# Mutating a nanobody against spermidine synthase

The target is spermidine synthase from Pseudomonadota.

Target sequence: MTDHAQTTAPLDLPVYQHSLFAPHYQPFEGERWSLRLADMVLCPGYWTPPQLVMGMALLLRTDASGKTHTWMSMSPMETESQALGCLYASGHVVVMGLGMGWAAANAALNPAVSQVTVVEFDPEVIQVVEQSGVFAQLPDAVRQRVRIVNADAYTFVPDTPADTLLADIWLPLFGAGRAEEVRRMQANTGAHKVYFWGQEMVIADRLRRAGQAVTPDTVAAVVAELKLPLIGPAECADYAEKIRLAADKWLKAE

Starting nanobody, numbered sequentially along the chain: EVQLVESGGGLVQPGGSLRLSCAASGFAIEDFDMAWYRQAPGKGRELVAGIFFDGIIAYADSVKGRFTISRDNAKNTLYLQMNSLRPEDTAVYYCAATNVRRGSTDLGLHWGQGTLVTVSS

Computed backbone of the complex, before any changes:
Amino acid sequence: MTDHAQTTAPLDLPVYQHSLFAPHYQPFEGERWSLRLADMVLCPGYWTPPQLVMGMALLLRTDASGKTHTWMSMSPMETESQALGCLYASGHVVVMGLGMGWAAANAALNPAVSQVTVVEFDPEVIQVVEQSGVFAQLPDAVRQRVRIVNADAYTFVPDTPADTLLADIWLPLFGAGRAEEVRRMQANTGAHKVYFWGQEMVIADRLRRAGQAVTPDTVAAVVAELKLPLIGPAECADYAEKIRLAADKWLKAE
Amino acid sequence: EVQLVESGGGLVQPGGSLRLSCAASGFAIEDFDMAWYRQAPGKGRELVAGIFFDGIIAYADSVKGRFTISRDNAKNTLYLQMNSLRPEDTAVYYCAATNVRRGSTDLGLHWGQGTLVTVSS
């Protein structure tokens, strides 16, 4: 972390403190992919108030028309929305979607995790993340736990059944049919613990449609109906509150 | 394609007021986190105030209570009302826009050209 005495004045908002491994991403500019660092950005969290983020990495994709889009960022929205899966992962972790490598790296650093298999469909994303230096920053023993497979998340079956499935293969935080896609991946991998990106939105959307408040009991009932062994309800005492906070901000009415 | 144009800077005496405007084109400001930054001569840029897509507002400690950020979505314009101005507020003020959501167009900080504010007796 670089701190220049001349660059900022104190704000009435906290500076974002990463609770898990925060990779140093190397910036680059390419034809289809760019990685940029923003000096200082005010970002909302997934379930936390806005925080000042110093040196935020953004991975950008340039389409055929020359327009640039966010692929992923190291914002508190992104890291908070993945953190529970990494914190409570164990055994053989299958990570569907490489992203910027953050979830795979943090899962591998978890002492309860023995192996991480990352499934990524796009070989360009694999190359970009390797160029970014994320995995090179891990201790050698931890880095050796991570294997990246160029394969389709919807059909991938690991040689050794997974203990944990971390799924994040979507650009929108919420979409119809997400739980069914995840059940397919869970069945293919054999995982007995699952965390998927946007699971809080799926839970909140079902409760809103049913006219029910977000409480530990109503969350547990929805999770049972989803037929997925989701990380969150048992592990996080304030999980219902986190769902409510995230959904109030990120779940749009349809 | 994204464009931010700041205006409203000028020379003002200590204790005076100015209103800065930032006209945006190429995107709808209501979908973005909008911010004002400033850069004094020989200094680095610093954040002054932000207004998020959900309407939450934040200020630097040095301007809290004196400055008010606001937006007019119909005019696609961000504002900074600066009251009780001090010589240390002298800087070039920049409007910035970010959207860190996946799939959003035109990413990172988009900067305007800046507008100079001078607070001097």

Every structure and binding outcome here is a computed prediction, not a measurement.

## Step 1

After Gly50Trp and Arg102Val, does the binder bind the target more or less avidly?

Result: Far less avidly, the prediction suggests. In the starting binder, Arg102 forms salt bridges with target Glu78 and Asp168, hydrogen-bonds to the backbone of target Trp170, and rests against target Leu171 and Trp197. Valine cannot supply those polar interactions, and tryptophan may be too large where binder Gly50 grazes target Leu42. The variant cannot be placed reliably, and either mutation could be responsible. The starting design remains the template, the best design so far.

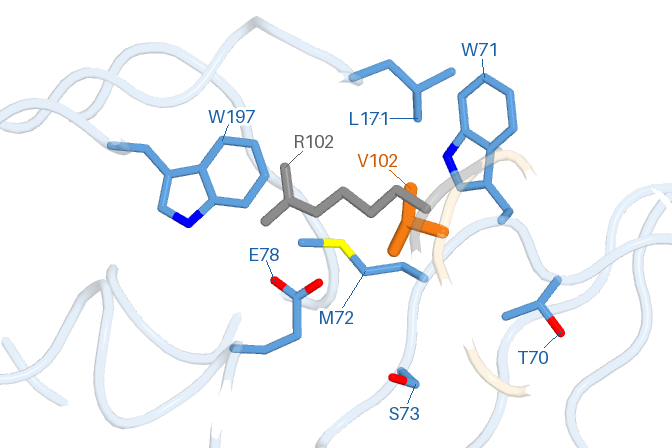
Arg102Val beside target Glu78, Leu171 and Trp197, with the old side chain gray, the new one orange and target residues blue. These views use one predicted model apiece and draw its polar contacts as dashes; the text goes by what most predictions agree on, which may be fewer bonds.

## Step 2

Would you expect Phe52Ala and Gly108Ile to destabilise the binder–target complex?

Result: No, the complex is predicted to be stabilised. Binder Gly108 only brushes target Leu58, whereas isoleucine lies against both target Leu58 and Leu60. Binder Val100 also gains contact with target Leu58. Binder Ala52 keeps the old ring's contact with target Pro50 but gives up target Leu42. Covering the hydrophobic leucine pair may explain the gain, though neither mutation is tested alone. Both enter the template.

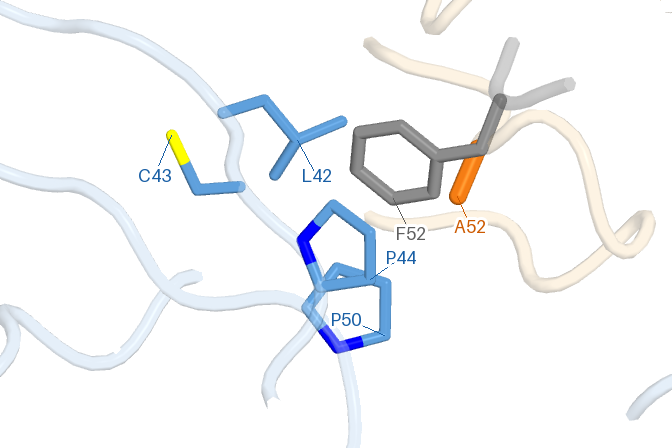
Phe52Ala beside target Leu42, Pro44 and Pro50.

## Step 3

Do Arg101Phe, Ser104Lys and Leu109Ile strengthen binding to the target?

Result: No, predicted binding gets weaker. Binder Phe101 keeps arginine's contact with target Trp250 and adds target Pro44 and Met77. Binder Lys104 preserves the backbone hydrogen bond to target Thr70, while binder position 109 loses its faint touch on target Ala38 and Val41. These contacts do not explain the decline, and the template is unchanged.

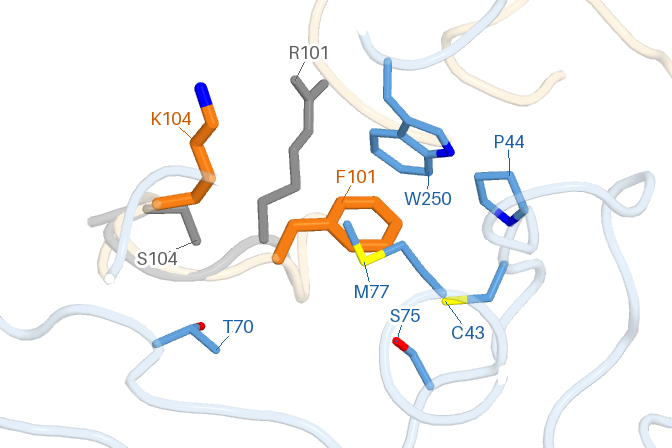
Arg101Phe and Ser104Lys with target Pro44, Thr70, Met77 and Trp250.

## Step 4

Might the variant with Thr98Arg and Arg101Ala bind the target more poorly?

Result: Yes, much poorer binding is expected. Binder Ala101 loses the contact with target Trp250 and only skims target Thr70. Binder Arg98 still meets target Val41, as threonine does, but a long, charged side chain may fit badly against this hydrophobic spot. The two effects cannot be separated here, and neither mutation is kept.

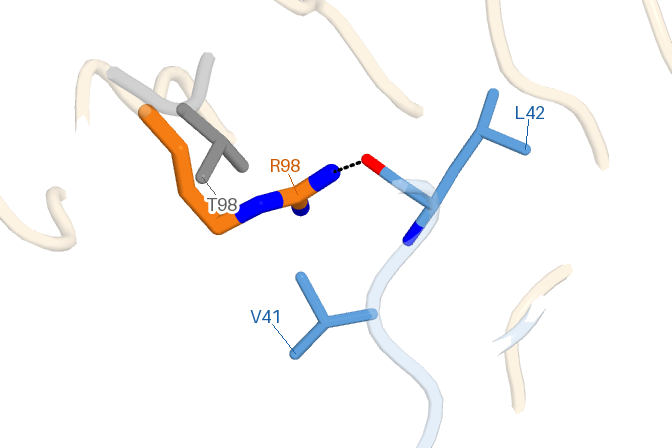
Thr98Arg beside target Val41 and Leu42.

## Step 5

Is the variant with Asp54Ile, Tyr59Leu and Thr105Ile a weaker or stronger partner for the target?

Result: Much weaker, by prediction. Binder Tyr59 touches target Pro10 and shares a backbone hydrogen bond with target Leu11; leucine does neither and only grazes target Leu13. Binder positions 54 and 105 stay against target Lys249 and His69, respectively, but binder Asp33 leaves target Pro44 and binder Phe53 leaves target Lys249. These scattered losses may add up, and the template stands.

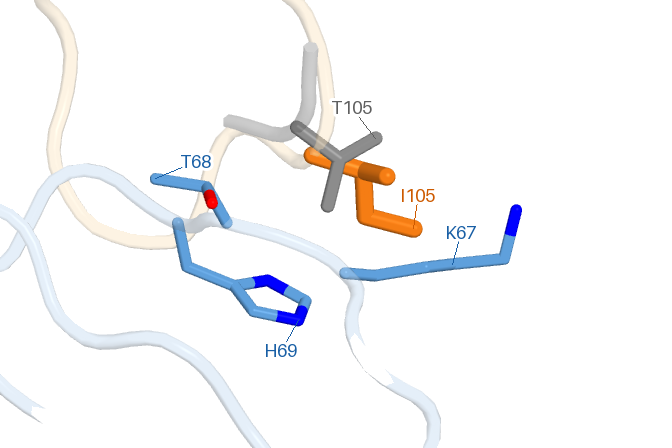
Thr105Ile beside target Lys67, Thr68 and His69.

## Step 6

Does the Asp33Ile variant show enhanced affinity over the template?

Result: No, predicted affinity is diminished. Isoleucine keeps aspartate's contact with target Pro44 and adds target Leu42. Elsewhere, binder Ile108 reaches target Thr70, while binder Val100 loses target Leu58. A larger, more hydrophobic residue here may disturb how the neighbouring loops sit, even as it adds contact locally. The binder keeps Asp33.

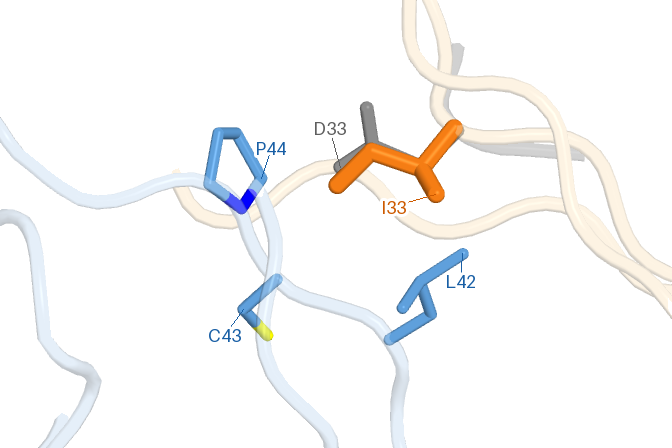
Asp33Ile beside target Leu42, Cys43 and Pro44.

## Step 7

After Gly50Ala, Arg101Leu and Arg102Glu, does the binder hold the target more or less avidly?

Result: Far less avidly, according to the prediction. No dependable bound arrangement emerges, so the new contacts are unknown. In the template, binder Arg101 leans on target Trp250 and binder Arg102 pairs with target Glu78 and Asp168. Those acids would probably repel a glutamate. However, binder Gly50 again changes alongside Arg102, so the arginine's role is not isolated. All three mutations are dropped.

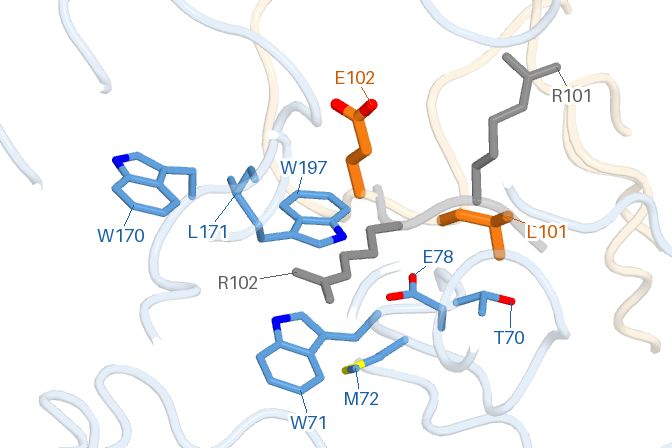
Arg102Glu and Arg101Leu with target Glu78, Trp170, Leu171 and Trp197.

## Step 8

Would you expect Ile56Asp to destabilise the complex?

Result: No, the modelled complex is likely stabilised. Binder Ile56 contacts target Leu11 and Pro50. Aspartate gives up the leucine, keeps the proline and forms a salt bridge with target Lys249, so a small acid seems to suit this spot near a positive charge. Contacts also shift at target Asp12, which gains a backbone hydrogen bond with binder Asp61, loses its salt bridge with binder Lys64 and lies near the like charge of binder Glu46. Ile56Asp joins the template.

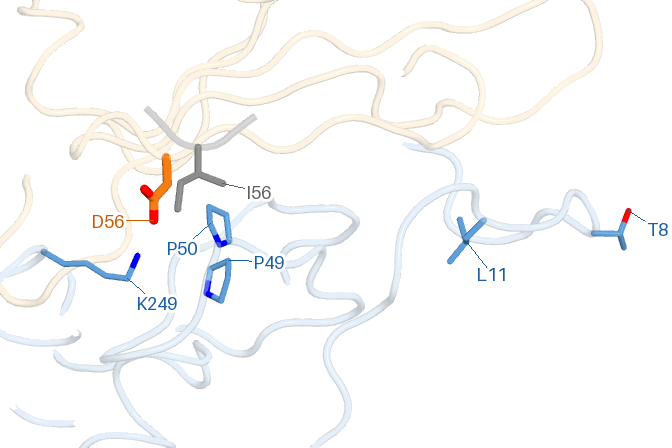
Ile56Asp beside target Leu11, Pro50 and Lys249.

## Step 9

Do Phe53Ile and Gly103Thr strengthen binding to the target?

Result: No, binding is predicted to weaken. Binder Phe53 rests against target Pro44 and Trp250, whereas isoleucine finds no lasting contact. Binder Thr103 retains the backbone hydrogen bond with target Thr70 and adds contact with target Leu171. Aromatic rings pair well with proline and tryptophan, so the lost ring is a plausible cause, although replacing glycine could also strain the loop. Neither mutation is kept.

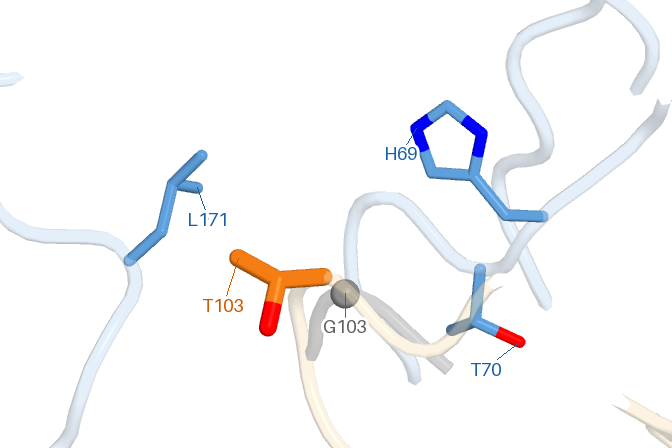
Gly103Thr beside target His69, Thr70 and Leu171.

## Step 10

Might the variant with Ile51Val, Asp56Met and Ala58Phe bind more poorly?

Result: Yes, poorer binding is expected. Binder Met56 touches target Pro49 and Pro50, and binder Phe58 reaches target Leu13 and Pro14, while binder position 51 still only skims target Leu42. Yet target Lys249 loses its salt bridges to binder positions 54 and 56, and binder Asp61 loses its backbone bond to target Asp12. The added hydrophobic contact may not repay these losses. The template stands.

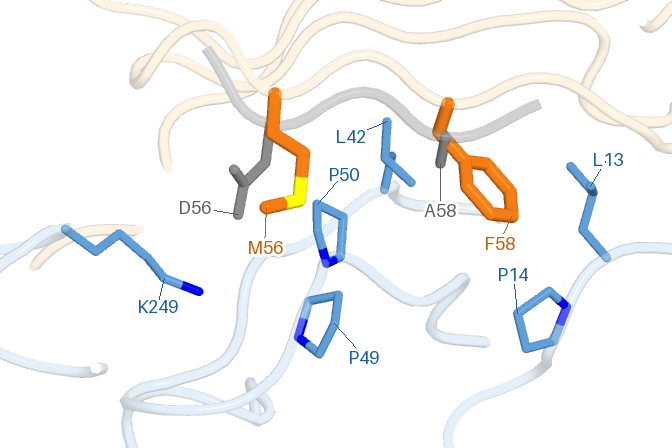
Asp56Met and Ala58Phe with target Leu13, Pro14, Pro49, Pro50 and Lys249.

## Step 11

Is the variant with Ala58Val, Thr98Ser and Leu107Pro a weaker or stronger partner?

Result: Stronger, it appears from the prediction. Binder Val58 reaches target Pro14, which alanine does not, and binder Ser98 eases away from target Val41. Binder position 107 has no stable contact before or after. Binder Ala35 and Ala52 gain target Leu42 and Pro50, respectively, while binder Tyr37 trades its hydrogen bond to target Met40 for contact with target Leu52. The surfaces may settle together better, but no single mutation can take the credit. All three enter the template.

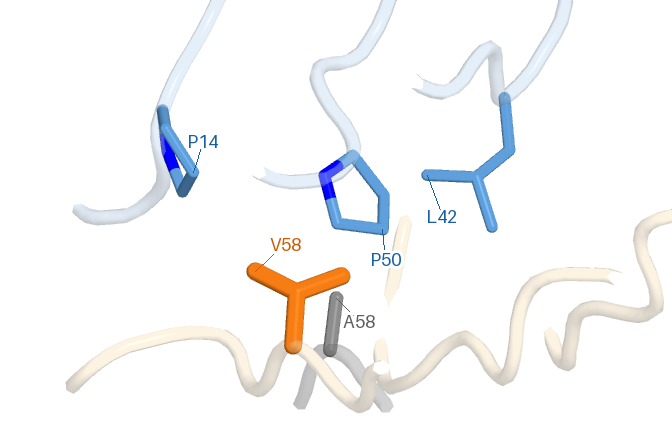
Ala58Val beside target Pro14, Leu42 and Pro50.

## Step 12

Does the variant with Arg101Ser and Ser104Gly show enhanced affinity over the template?

Result: No, computed affinity is comparable. Binder Ser101 keeps only a trace of arginine's contact with target Trp250. Binder Gly104 loses the side-chain hydrogen bond to target Thr70 but retains the backbone one. Neither original side chain therefore seems essential in this setting. The template is unchanged.

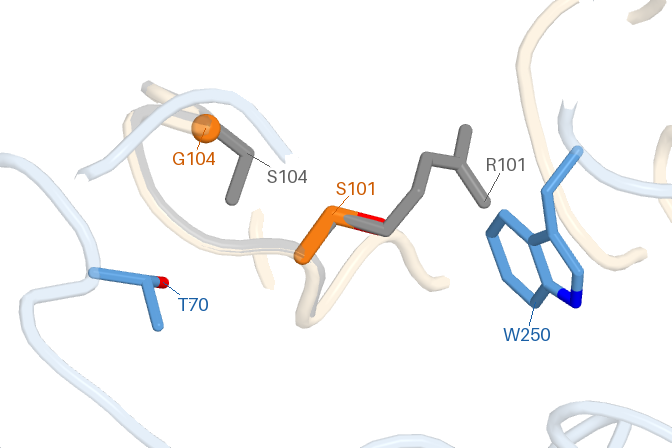
Ser104Gly and Arg101Ser with target Thr70 and Trp250.

## Step 13

After Asp33Ile, Met34Ile and Asp56Tyr, does the binder bind more or less avidly?

Result: Far less avidly, as modelled. Binder Tyr56 lies against target Pro49 and Pro50 but forfeits the salt bridge to target Lys249. Binder Ile33 again adds target Leu42, while binder Ala35 loses that contact and binder position 34 no longer grazes it. Asp33Ile is unfavourable alone in step 6 and probably contributes here, perhaps compounded by the lost charge at binder position 56. None is kept.

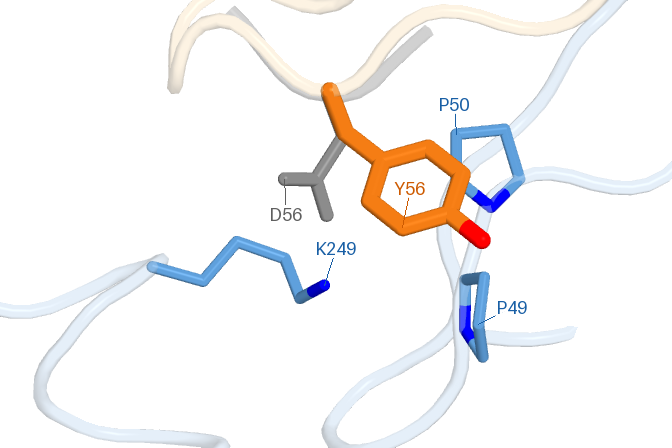
Asp56Tyr beside target Pro49, Pro50 and Lys249.

## Step 14

Would you expect Asp54Tyr and Leu109Val to destabilise the complex?

Result: No, predicted stability stays about the same. Binder Tyr54 lies against target Pro44 and Lys249, but the lysine loses its salt bridges to binder positions 54 and 56. Binder Val58 gains target Leu42 and Pro50, binder Ala52 loses target Pro44 and Pro50, and binder position 109 remains marginal. New packing may offset the losses, which suggests the salt bridges are replaceable. The template stands.

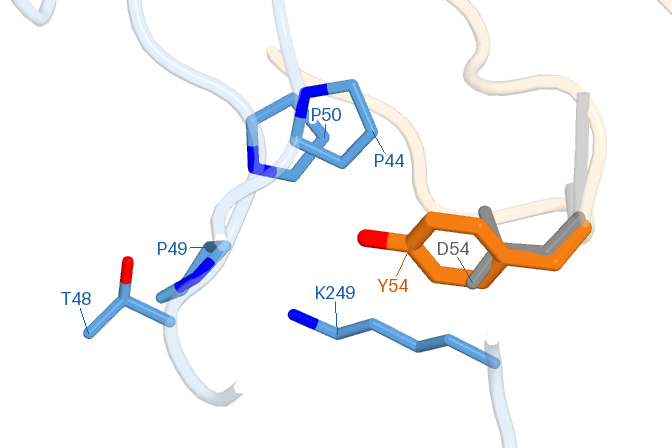
Asp54Tyr beside target Pro44, Pro50 and Lys249.

## Step 15

Do Asp33Tyr, Phe53Leu and Ser98Asn strengthen binding?

Result: No, predicted binding gets much weaker. Binder Leu53 loses the ring's contacts with target Pro44 and Trp250, as isoleucine does in step 9. Binder Tyr33 still meets target Pro44 and binder Asn98 presses on target Val41, but binder Ala35 and Ala52 lose their packing. The missing ring and the extra bulk at binder positions 33 and 98 could all contribute. The mutations are dropped.

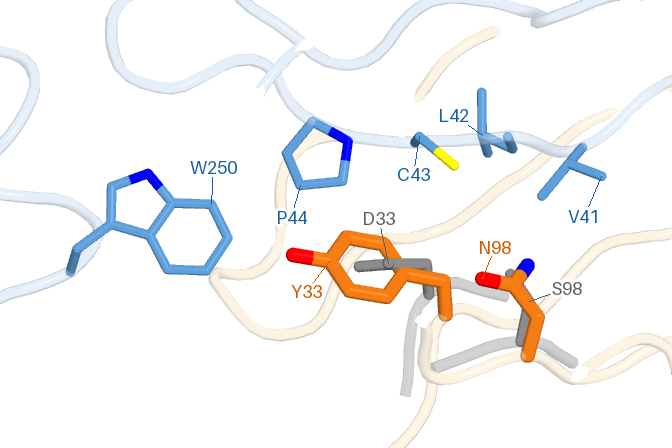
Asp33Tyr and Ser98Asn with target Val41, Leu42, Pro44 and Trp250.

## Step 16

Might the variant with Ile29Val and Asp31Arg bind more poorly?

Result: No, binding is expected to be similar. Neither binder position holds a lasting contact before or after, which probably explains why even a charge reversal matters little. Binder Ile108 picks up target Leu58 without evident benefit. The template is unchanged.

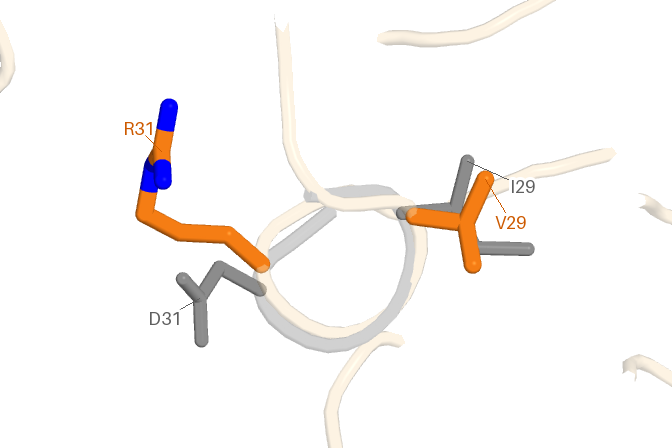
Ile29Val and Asp31Arg, with no target residue close enough to draw.

## The final design

The best design comes from step 11 and is predicted to bind far better than the start. It carries Phe52Ala, Ile56Asp, Ala58Val, Thr98Ser, Leu107Pro and Gly108Ile.

Final sequence: EVQLVESGGGLVQPGGSLRLSCAASGFAIEDFDMAWYRQAPGKGRELVAGIAFDGDIVYADSVKGRFTISRDNAKNTLYLQMNSLRPEDTAVYYCAASNVRRGSTDPILHWGQGTLVTVSS

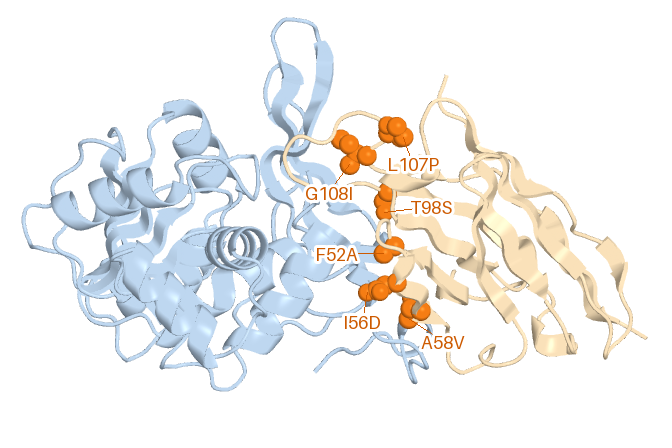
The final complex, with the target pale blue, the binder pale orange and side chains that differ from the start as orange spheres.

## What this target wants from a binder

In the binder's CDR3 loop, the predictions favor keeping Arg102 between target Glu78 and Asp168, with backbone hydrogen bonds from binder positions 103 and 104 to target Thr70. Hydrophobic side chains at binder positions 100 and 108 appear to suit target Met56, Leu58 and Leu60.

In CDR2, they favor an aromatic ring at binder position 53 against target Pro44 and Trp250, and aspartate at binder position 56 near target Lys249, the only gain traced to a single mutation. Binder position 54 appears to accept aspartate or tyrosine. Compact binder residues Ala52, Val58 and Ser98 belong to favorable combinations, while binder positions 29 and 31 seem tolerant.

The predictions argue against isoleucine at binder position 33. With less certainty, because the mutations come in groups, they also argue against replacing binder Arg102, Gly50 or Tyr59, removing the ring of binder Phe53, or enlarging binder positions 33, 56 and 98. They favor side chains matched to each spot in size and charge over simply adding hydrophobic contact.